User: A histidine lies among aromatic rings and arginines in the cleft of RNA 2',3'-cyclic phosphodiesterase from Goodfellowiella coeruleoviolacea. What does such a site ask of a 64-residue minibinder?

Target: MPAPTLCGVPRLFTALVPDDAVLRDLATALRPVQAALPEARWEPVERWHVTLCFHGQAEVADITAELRENARGLAAPTLRLAGAGTFQNPSGGVVWIGVAGVDSAGDQGLNRLAEASGADMGRFSGHLTVARWKDGRPLARRCREVAGELADYVSPAWTATDLVVMSSQLSPRGPRYTVEERVALRVP

Starting binder: MKKRYLAIIKKNNGEKIEVEADIEFYDGEIASIKYTYDGKVYDVDFLLGIGTDILDIKIIKNLD

Here is the predicted structure of the unmutated complex.
Amino acid sequence: MPAPTLCGVPRLFTALVPDDAVLRDLATALRPVQAALPEARWEPVERWHVTLCFHGQAEVADITAELRENARGLAAPTLRLAGAGTFQNPSGGVVWIGVAGVDSAGDQGLNRLAEASGADMGRFSGHLTVARWKDGRPLARRCREVAGELADYVSPAWTATDLVVMSSQLSPRGPRYTVEERVALRVP
Amino acid sequence: MKKRYLAIIKKNNGEKIEVEADIEFYDGEIASIKYTYDGKVYDVDFLLGIGTDILDIKIIKNLD
């Protein structure tokens, strides 16, 4: 990893990355809707993640130490991807897949991980972004229809064993996310 | 690459604030914004898909 400059200090976030089997299951489920709506900006699998907290410009060591302290003793929750929806922000719109515990203990575990990561718990909602559309394009209705077609999607479960500290670097080809550190959770 | 702008941020509650902000673009859209308001620093990344109370950003002028 190259040394940061004054304007190159990395922008960090903490995330969960679903297991490969879950990512493959979602990719398969998305194929028909991707074929039906190629105009949407579909996120490549390499960018798929569940953001817990965006830290902004920060030092990896500081974020990692804070995470290790706050997450000490927390159990790895068992989660699944389920359902879909949309929301809008100044960059346009987002199609997301939901993330939830397999049961209430899993839901509570997910919320504890978000809180330990520094999330605003009044605003946190676990999700994985799969597509975007630009503001001012007539894609919003079609993207909402895609989310409706995915409303009954449910992935296999996975146990989220690590919090992943990632850096984000924006390039002409889009954001590039790099794993900087992992913080292991207690596996029951 | 971030550049500095004078901008108006419109919040979901209808509030508008005028700030000097560092704004980065991707594919013609705002990707992130960082600004200070009332002594507090805000840093928001829209590409990560995080929910936010920012409804819209109107750029008034480039300050660079």
């Amino acid at each position: 990893m190259p040394a940061p400059t004054l304007c190159g200090v990395p922008r960090l976030f903490t995330a969960l990355v679903p297991d490969d089997a879950v990512l493959r299951d979602l990719a398969t489920a998305l194929r028909p809707v991707q074929a039906a709506l190629p105009e949407a900006r579909w996120e490549p699998v390499e960018r798929w993640h569940v953001t817990l907290c965006f830290h902004g410009q920060a030092e990896v060591a500081d974020i990692t130490a804070e995470l290790r302290e706050n997450a000490r003793g927390l159990a790895a929750p068992t989660l699944r991807l389920a359902g879909a929806g949309t929301f809008q922000n100044p960059s346009g719109g987002v199609v997301w897949i939901g993330v939830a515990g397999v049961d209430s203990a899993g839901d509570q575990g997910l919320n504890r991980l978000a809180e330990a990561s520094g999330a605003d718990m009044g605003r946190f909602s676990g999700h994985l972004t799969v597509a975007r559309w630009k503001d001012g394009r007539p894609l919003a209705r079609r993207c909402r229809e895609v989310a409706g077609e995915l409303a009954d999607y449910v992935s296999p479960a996975w146990t989220a064993t690590d919090l992943v500290v990632m850096s984000s670097q924006l390039s002409p080809r889009g954001p590039r996310y790099t794993v900087e550190e992992r913080v292991a959770l207690r596996v029951p | 690459m971030k550049k500095r702008y004078l901008a108006i941020i419109k919040k979901n509650n209808g509030e508008k604030i005028e700030v000097e902000a560092d704004i980065e673009f991707y594919d013609g859209e705002i990707a992130s914004i960082k600004y200070t308001y009332d002594g507090k620093v805000y840093d928001v990344d829209f590409l990560l898909g995080i929910g936010t109370d920012i409804l819209d950003i109107k750029i008034i002028k480039n300050l660079d």

Expert: The structures and effects described here all come from computational prediction, with no binding measurements behind them. Each trial is compared with the baseline, meaning the best design so far.

User: The first trial makes Lys34Glu, Asp53Glu and Ile57Leu in the binder. Lys34 hydrogen-bonds to target Gln57, Asp53 grazes target Arg123, and Ile57 rests on target Pro90. What happens?

Expert: The variant underperforms badly in silico, with no reliable placement on the target, so the starting design remains the baseline. Reversing the charge at position 34 or reshaping the proline contact could be responsible.

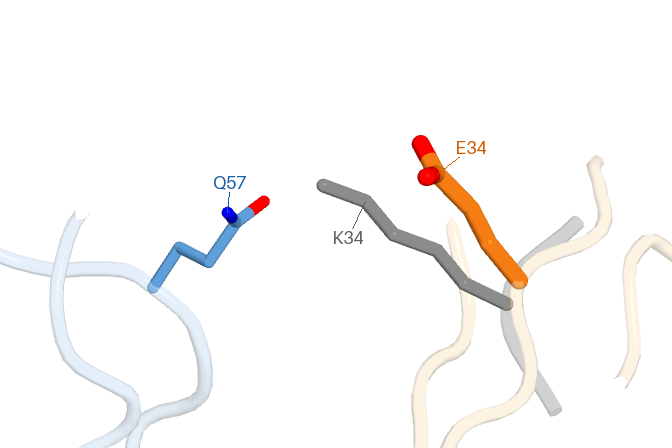
Lys34Glu near target Gln57, with the old side chain gray, the new one orange and target residues blue. Only one of the repeated predictions is pictured each time, with dashes for its possible hydrogen bonds; a bond that most other predictions lack is treated as absent in the text.

User: What about Leu48Ala, Asp53Thr and Ile54Trp? In the binder's loop, Leu48 sits against target Phe13, Phe54 and Tyr177, while the other two skim target Arg123 and Pro90, respectively.

Expert: These mutations are predicted to be severely damaging, and no dependable complex emerges. Alanine probably leaves the aromatic pocket underfilled, though the bulky tryptophan may also interfere.

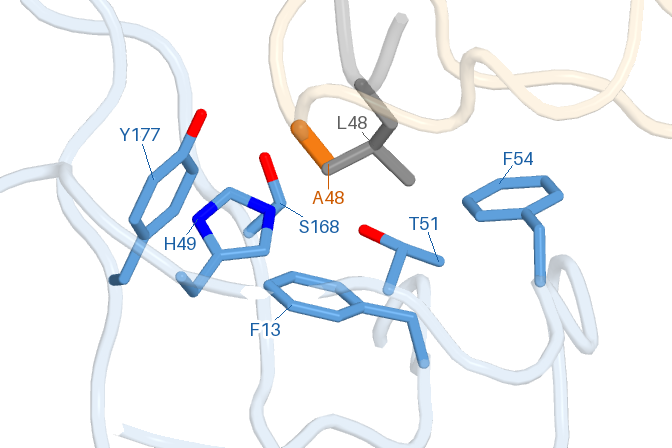
Leu48Ala among target residues including Phe13, Phe54 and Tyr177.

User: Next come Lys2Ile, Gly51Lys and Asp53Glu. Lys2, on strand 1, lies near the similarly charged target Arg11, and both loop residues lightly brush target Arg123.

Expert: This design outperforms the baseline in silico and replaces it. Ile2 has no consistent contact, Lys51 lies against target Phe87, and Glu53 forms a salt bridge with target Arg123. Elsewhere, binder Tyr26 gains a hydrogen bond to the backbone of target Gly174, while binder Leu47 loses its backbone bond to target Arg132. Reduced repulsion and longer reach from the loop may both help. Asp53Glu also appeared in the first trial, so its companions evidently matter.

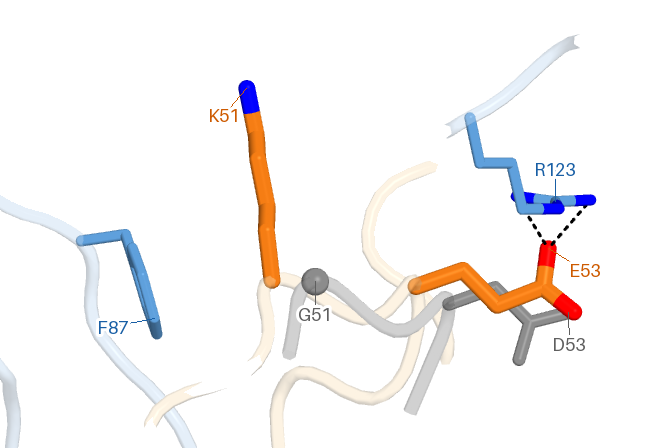
Gly51Lys and Asp53Glu with target Phe87 and Arg123.

User: How do Arg4Lys, Lys34Ile and Asp45Leu fare? Arg4 has no regular partner, Lys34 on strand 3 bonds to target Gln57, and Asp45 on strand 4 pairs with target Arg11 while touching target Phe54.

Expert: Together they are predicted to boost binding, and all three carry forward. Ile34 meets target Leu6, and Leu45 keeps the Phe54 contact. The Asp45 salt bridge goes, but binder Glu24 now pairs with Arg11, and binder Glu29 with target Arg41. Nonpolar side chains plausibly suit this greasy patch, since they are cheaper to bury than charges.

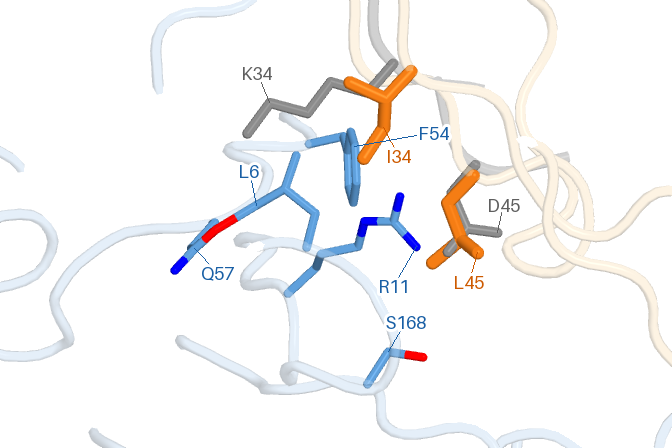
Asp45Leu and Lys34Ile near target Leu6, Arg11, Phe54 and Gln57.

User: Consider Asp27Tyr, Leu45His and Leu47Asp. Loop residue Asp27 forms salt bridges with target Arg41 and Lys134, Leu45 touches target Phe54, and Leu47 touches target Leu170.

Expert: The set is predicted to destabilize the complex greatly, leaving the binder's position uncertain. Tyrosine cannot replace the negative charge, and both leucines become more polar, so several contacts may suffer at once.

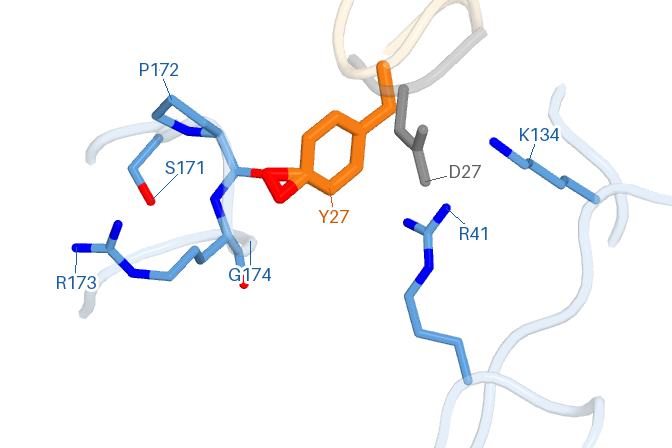
Asp27Tyr beside target Arg41, Lys134 and the loop from Ser171 to Gly174.

User: And Phe25Tyr, Asp27Lys and Ile50Val? Phe25 just reaches target Leu170, Asp27 has those same salt bridges, and Ile50 nestles against target Thr51 and the cleft's histidine, His127.

Expert: Binding is predicted to diminish sharply, and there is no trustworthy arrangement to inspect. Lys27 would face positive target residues, making repulsion a likely cause, while valine would fill less of the cleft.

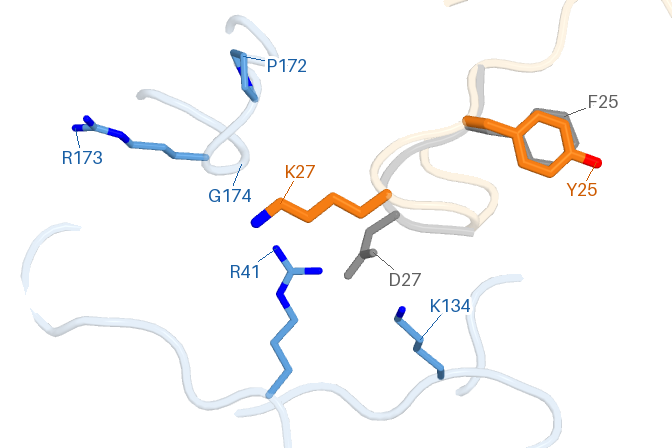
Asp27Lys and Phe25Tyr with target Arg41, Lys134 and Arg173.

User: Another trial combines Leu48Tyr, Ile50Gly and Thr52Ser. Leu48 occupies the aromatic pocket, Ile50 meets target Thr51 and His127, and Thr52 makes no lasting contact.

Expert: It underperforms by a wide margin in silico and finds no convincing fit. Tyrosine may be too large for the pocket, and glycine both removes a side chain and could loosen the loop.

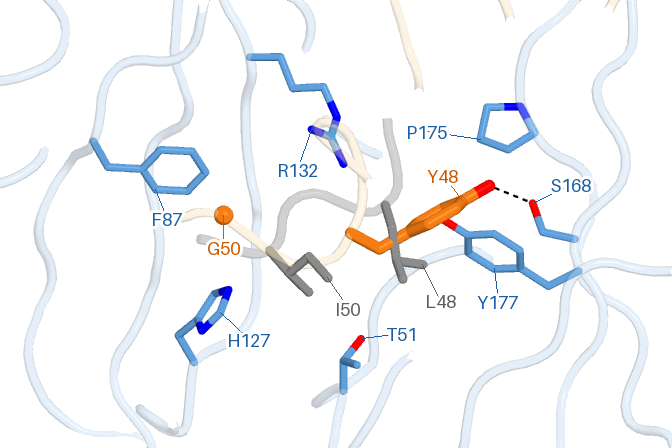
Leu48Tyr and Ile50Gly near target Thr51, His127 and Tyr177.

User: What follows from Asp43Trp, Ile50Leu and Glu53Met? Asp43, on strand 4, pairs with target Arg11 and touches target Phe54. Ile50 adjoins the target histidine, and Glu53 pairs with target Arg123.

Expert: The combination is predicted to be highly damaging. The modelled geometry is unreliable, but removing acids that pair with arginines is a plausible cause. Leucine's different branching at position 50 cannot be judged separately.

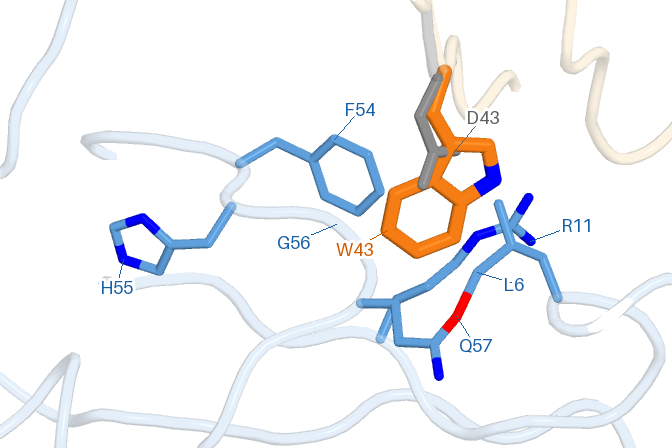
Asp43Trp with target Leu6, Arg11, Phe54 and Gln57.

User: Now take Glu20Ile, Leu47Asn and Lys58Glu. Loop residue Leu47 leans on target Leu170, and the two strand residues have no stable target contacts.

Expert: This trial is predicted to diminish binding substantially. Asn47 makes backbone hydrogen bonds with target Arg132 and Tyr177 and touches target Pro175. Binder Phe46 gains a backbone bond to Arg132, while binder Glu29 loses its bridge to target Arg41. The new bonds may not repay the cost of stripping water from asparagine and losing leucine's packing, although the other mutations could affect the binder's fold.

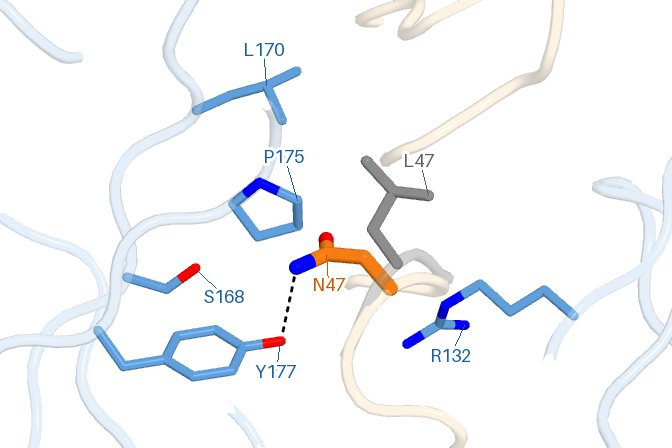
Leu47Asn among target Arg132, Leu170, Pro175 and Tyr177.

User: What of Phe25Ile, Leu48Val and Ile50Arg? Phe25 grazes target Leu170, Leu48 contacts the pocket's rings, and Ile50 lies against target Thr51 and His127.

Expert: They are predicted to destabilize the complex severely, and no clear binding mode appears. Valine may fall short of the rings, while arginine brings a long, charged chain into an already arginine-rich site.

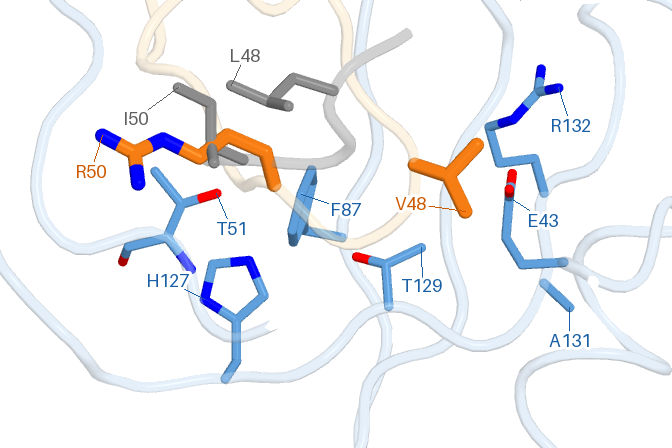
Leu48Val and Ile50Arg near target Thr51, His127, Thr129 and Arg132.

User: Suppose the mutations are Tyr26Leu, Asp43His and Asp56Met. Tyr26, on strand 2, lies on target Leu170 and hydrogen-bonds to the backbone of target Pro172 and Gly174. Asp43 pairs with target Arg11, and Asp56 skims target Pro90.

Expert: In silico, that variant heavily underperforms the baseline, with its placement unresolved. Leucine lacks tyrosine's hydroxyl and histidine lacks aspartate's charge, so polar anchors are probably lost on separate strands.

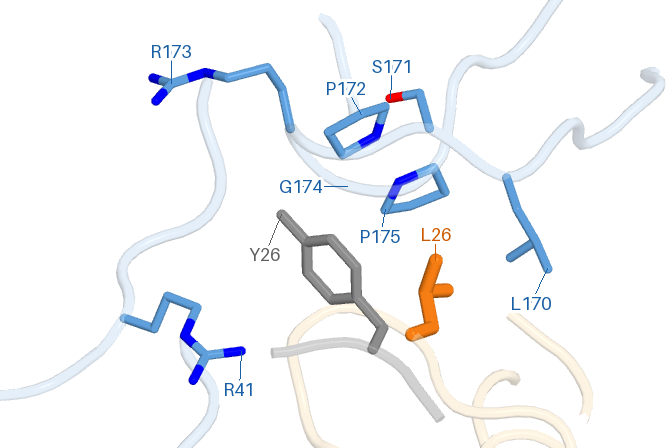
Tyr26Leu beside target Arg41 and the stretch from Leu170 to Pro175.

User: How about Phe25Gln, Phe46Gln and Asn62Gln? Phe25 has only glancing contact with target Leu170, Phe46 in the loop rests on target Pro90, and Asn62 has no regular partner.

Expert: The trio is predicted to be advantageous and joins the baseline. Gln46 still rests on Pro90, so that contact needs no aromatic ring, and the other glutamines make no persistent contact. Binder Ile2, Glu29 and Leu47 gain packing against target Leu6, Arg41 and Pro175, respectively. Binder Glu24 loses its bridge to target Arg11, and binder Asp27 its backbone bond to target Lys134. These exchanges do not clearly explain the gain.

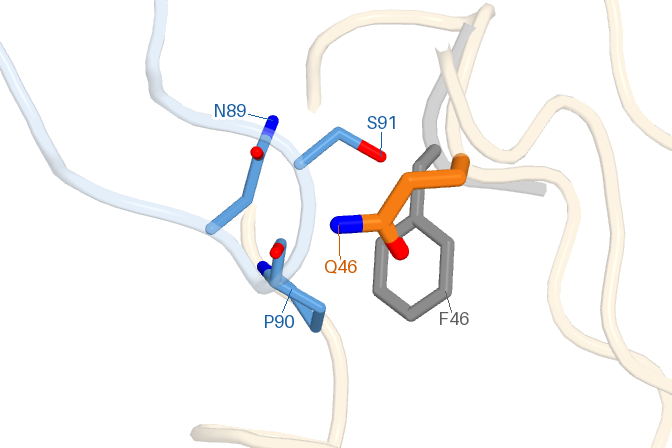
Phe46Gln with target Asn89, Pro90 and Ser91.

User: Then there are Glu29Asp, Ala31Leu and Asp43Leu. Glu29, on strand 3, bridges target Arg41 and Arg132 and touches target Ser91 and Lys134. Ala31 brushes target Leu170, and Asp43 meets target Arg11 and Phe54.

Expert: The result is predicted to be very damaging, without a credible docked structure. Leu43 cannot form a salt bridge, the shorter Asp29 may not span both arginines, and Leu31 could crowd the interface.

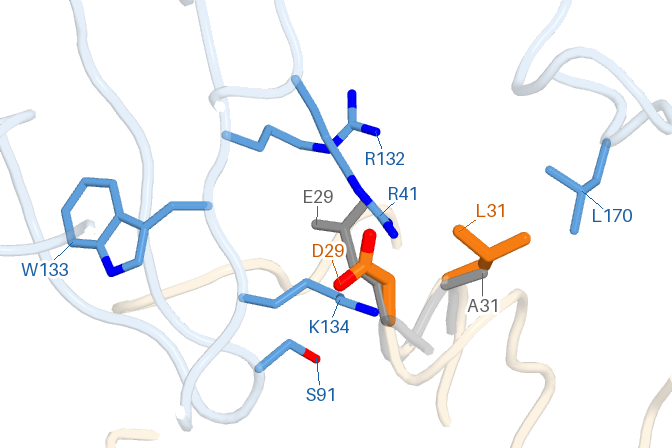
Glu29Asp and Ala31Leu near target Arg41, Arg132, Lys134 and Leu170.

User: What do Glu29Ala, Leu45Phe and Leu48Arg do? Glu29 holds those arginines, Leu45 lies against target Arg11 and Phe54, and Leu48 sits in the aromatic pocket.

Expert: They are predicted to diminish binding drastically, and the binder takes no definite position. Alanine gives up the salt bridges and arginine would put a charge in a largely nonpolar pocket, either of which might suffice.

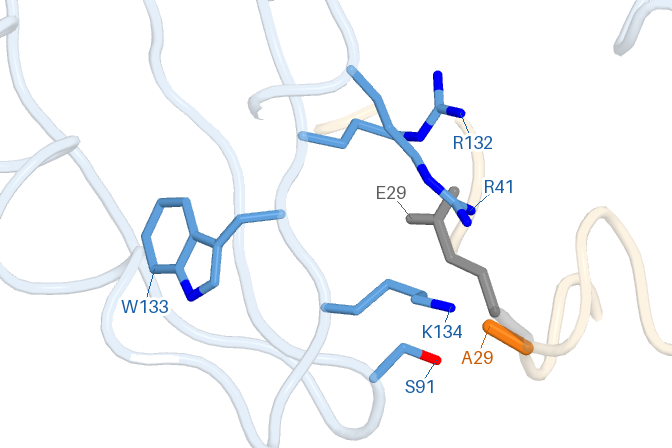
Glu29Ala with target Arg41, Ser91, Arg132 and Lys134.

User: And Glu29Asp, Asp43Asn and Ile57Val? The original residues contact target Arg41 and Arg132, Arg11 and Phe54, and Pro90, respectively.

Expert: Though chemically modest, these mutations are predicted to destabilize the complex strongly, and the binder docks differently. Asp29 pairs with target Arg132 and touches target Phe54, while Asn43 bonds to the backbone of target Arg123. Val57 lies on target Phe87 and pairs its backbone with those of target Thr86 and Gln88. The shift suggests that the acids' reach and charge help set the orientation.

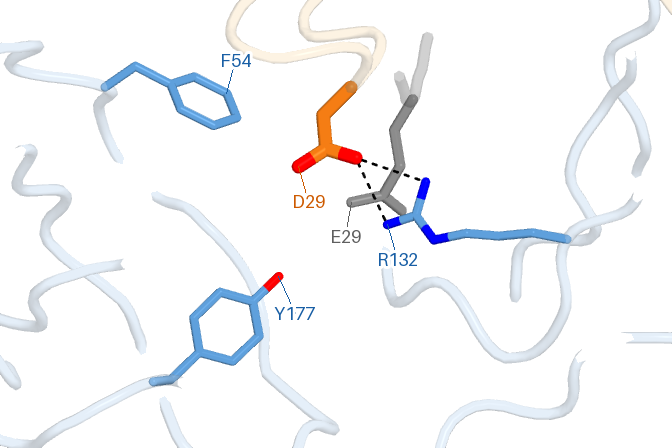
Glu29Asp with target Phe54, Arg132 and Tyr177.

User: What happens with Tyr26Leu, Leu45Trp and Leu48Val? Tyr26 lies along target Leu170, Arg173 and Gly174, Leu45 meets target Arg11 and Phe54, and Leu48 contacts the pocket's rings.

Expert: This design greatly underperforms in silico, with no well-defined complex. Tyr26Leu and Leu48Val each appeared in another unfavorable set, which casts suspicion on both, though tryptophan's bulk may contribute.

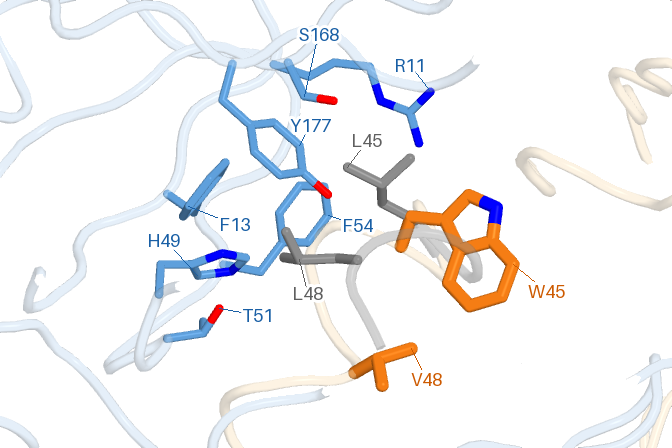
Leu48Val and Leu45Trp among target Arg11, Phe13, Phe54 and Tyr177.

User: Which design is best overall?

Expert: It carries Lys2Ile, Arg4Lys, Phe25Gln, Lys34Ile, Asp45Leu, Phe46Gln, Gly51Lys, Asp53Glu and Asn62Gln. It far outperforms the start in silico, and its interface is predicted with confidence.

Its sequence is: MIKKYLAIIKKNNGEKIEVEADIEQYDGEIASIIYTYDGKVYDVLQLLGIKTEILDIKIIKQLD

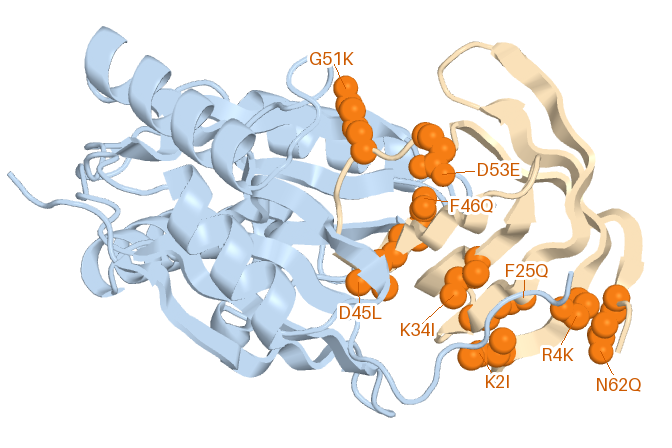
The whole final complex, with the target pale blue, the binder pale orange and side chains that differ from the start as orange spheres.

User: So what does this target want from a binder?

Expert: The predictions favor a loop of aliphatic side chains in the cleft: Leu47 against target Arg132 and Pro175, Leu48 among target Phe13, Phe54 and Tyr177, and Ile50 against target Thr51 and His127. Between them, binder Gly49 makes backbone hydrogen bonds to target His127 and Thr129.

Around that loop, they favor binder acids facing target arginines, with Asp27 at Arg41, Glu29 between Arg41 and Arg132, and Asp43 at Arg11. Nonpolar residues at binder positions 2, 34 and 45 suit the target's Leu6 and Phe54 patch. Binder Tyr26 offers a ring and hydroxyl to the target's Gly174 loop, Lys51 lays a long chain on target Phe87, and Gln46 and Ile57 cover target Pro90.

The predictions disfavor sets that remove or shorten those acids, resize Leu48, replace Tyr26 or Ile50, or make Leu47 polar. Because the mutations always come in groups, each preference for a single position remains an inference.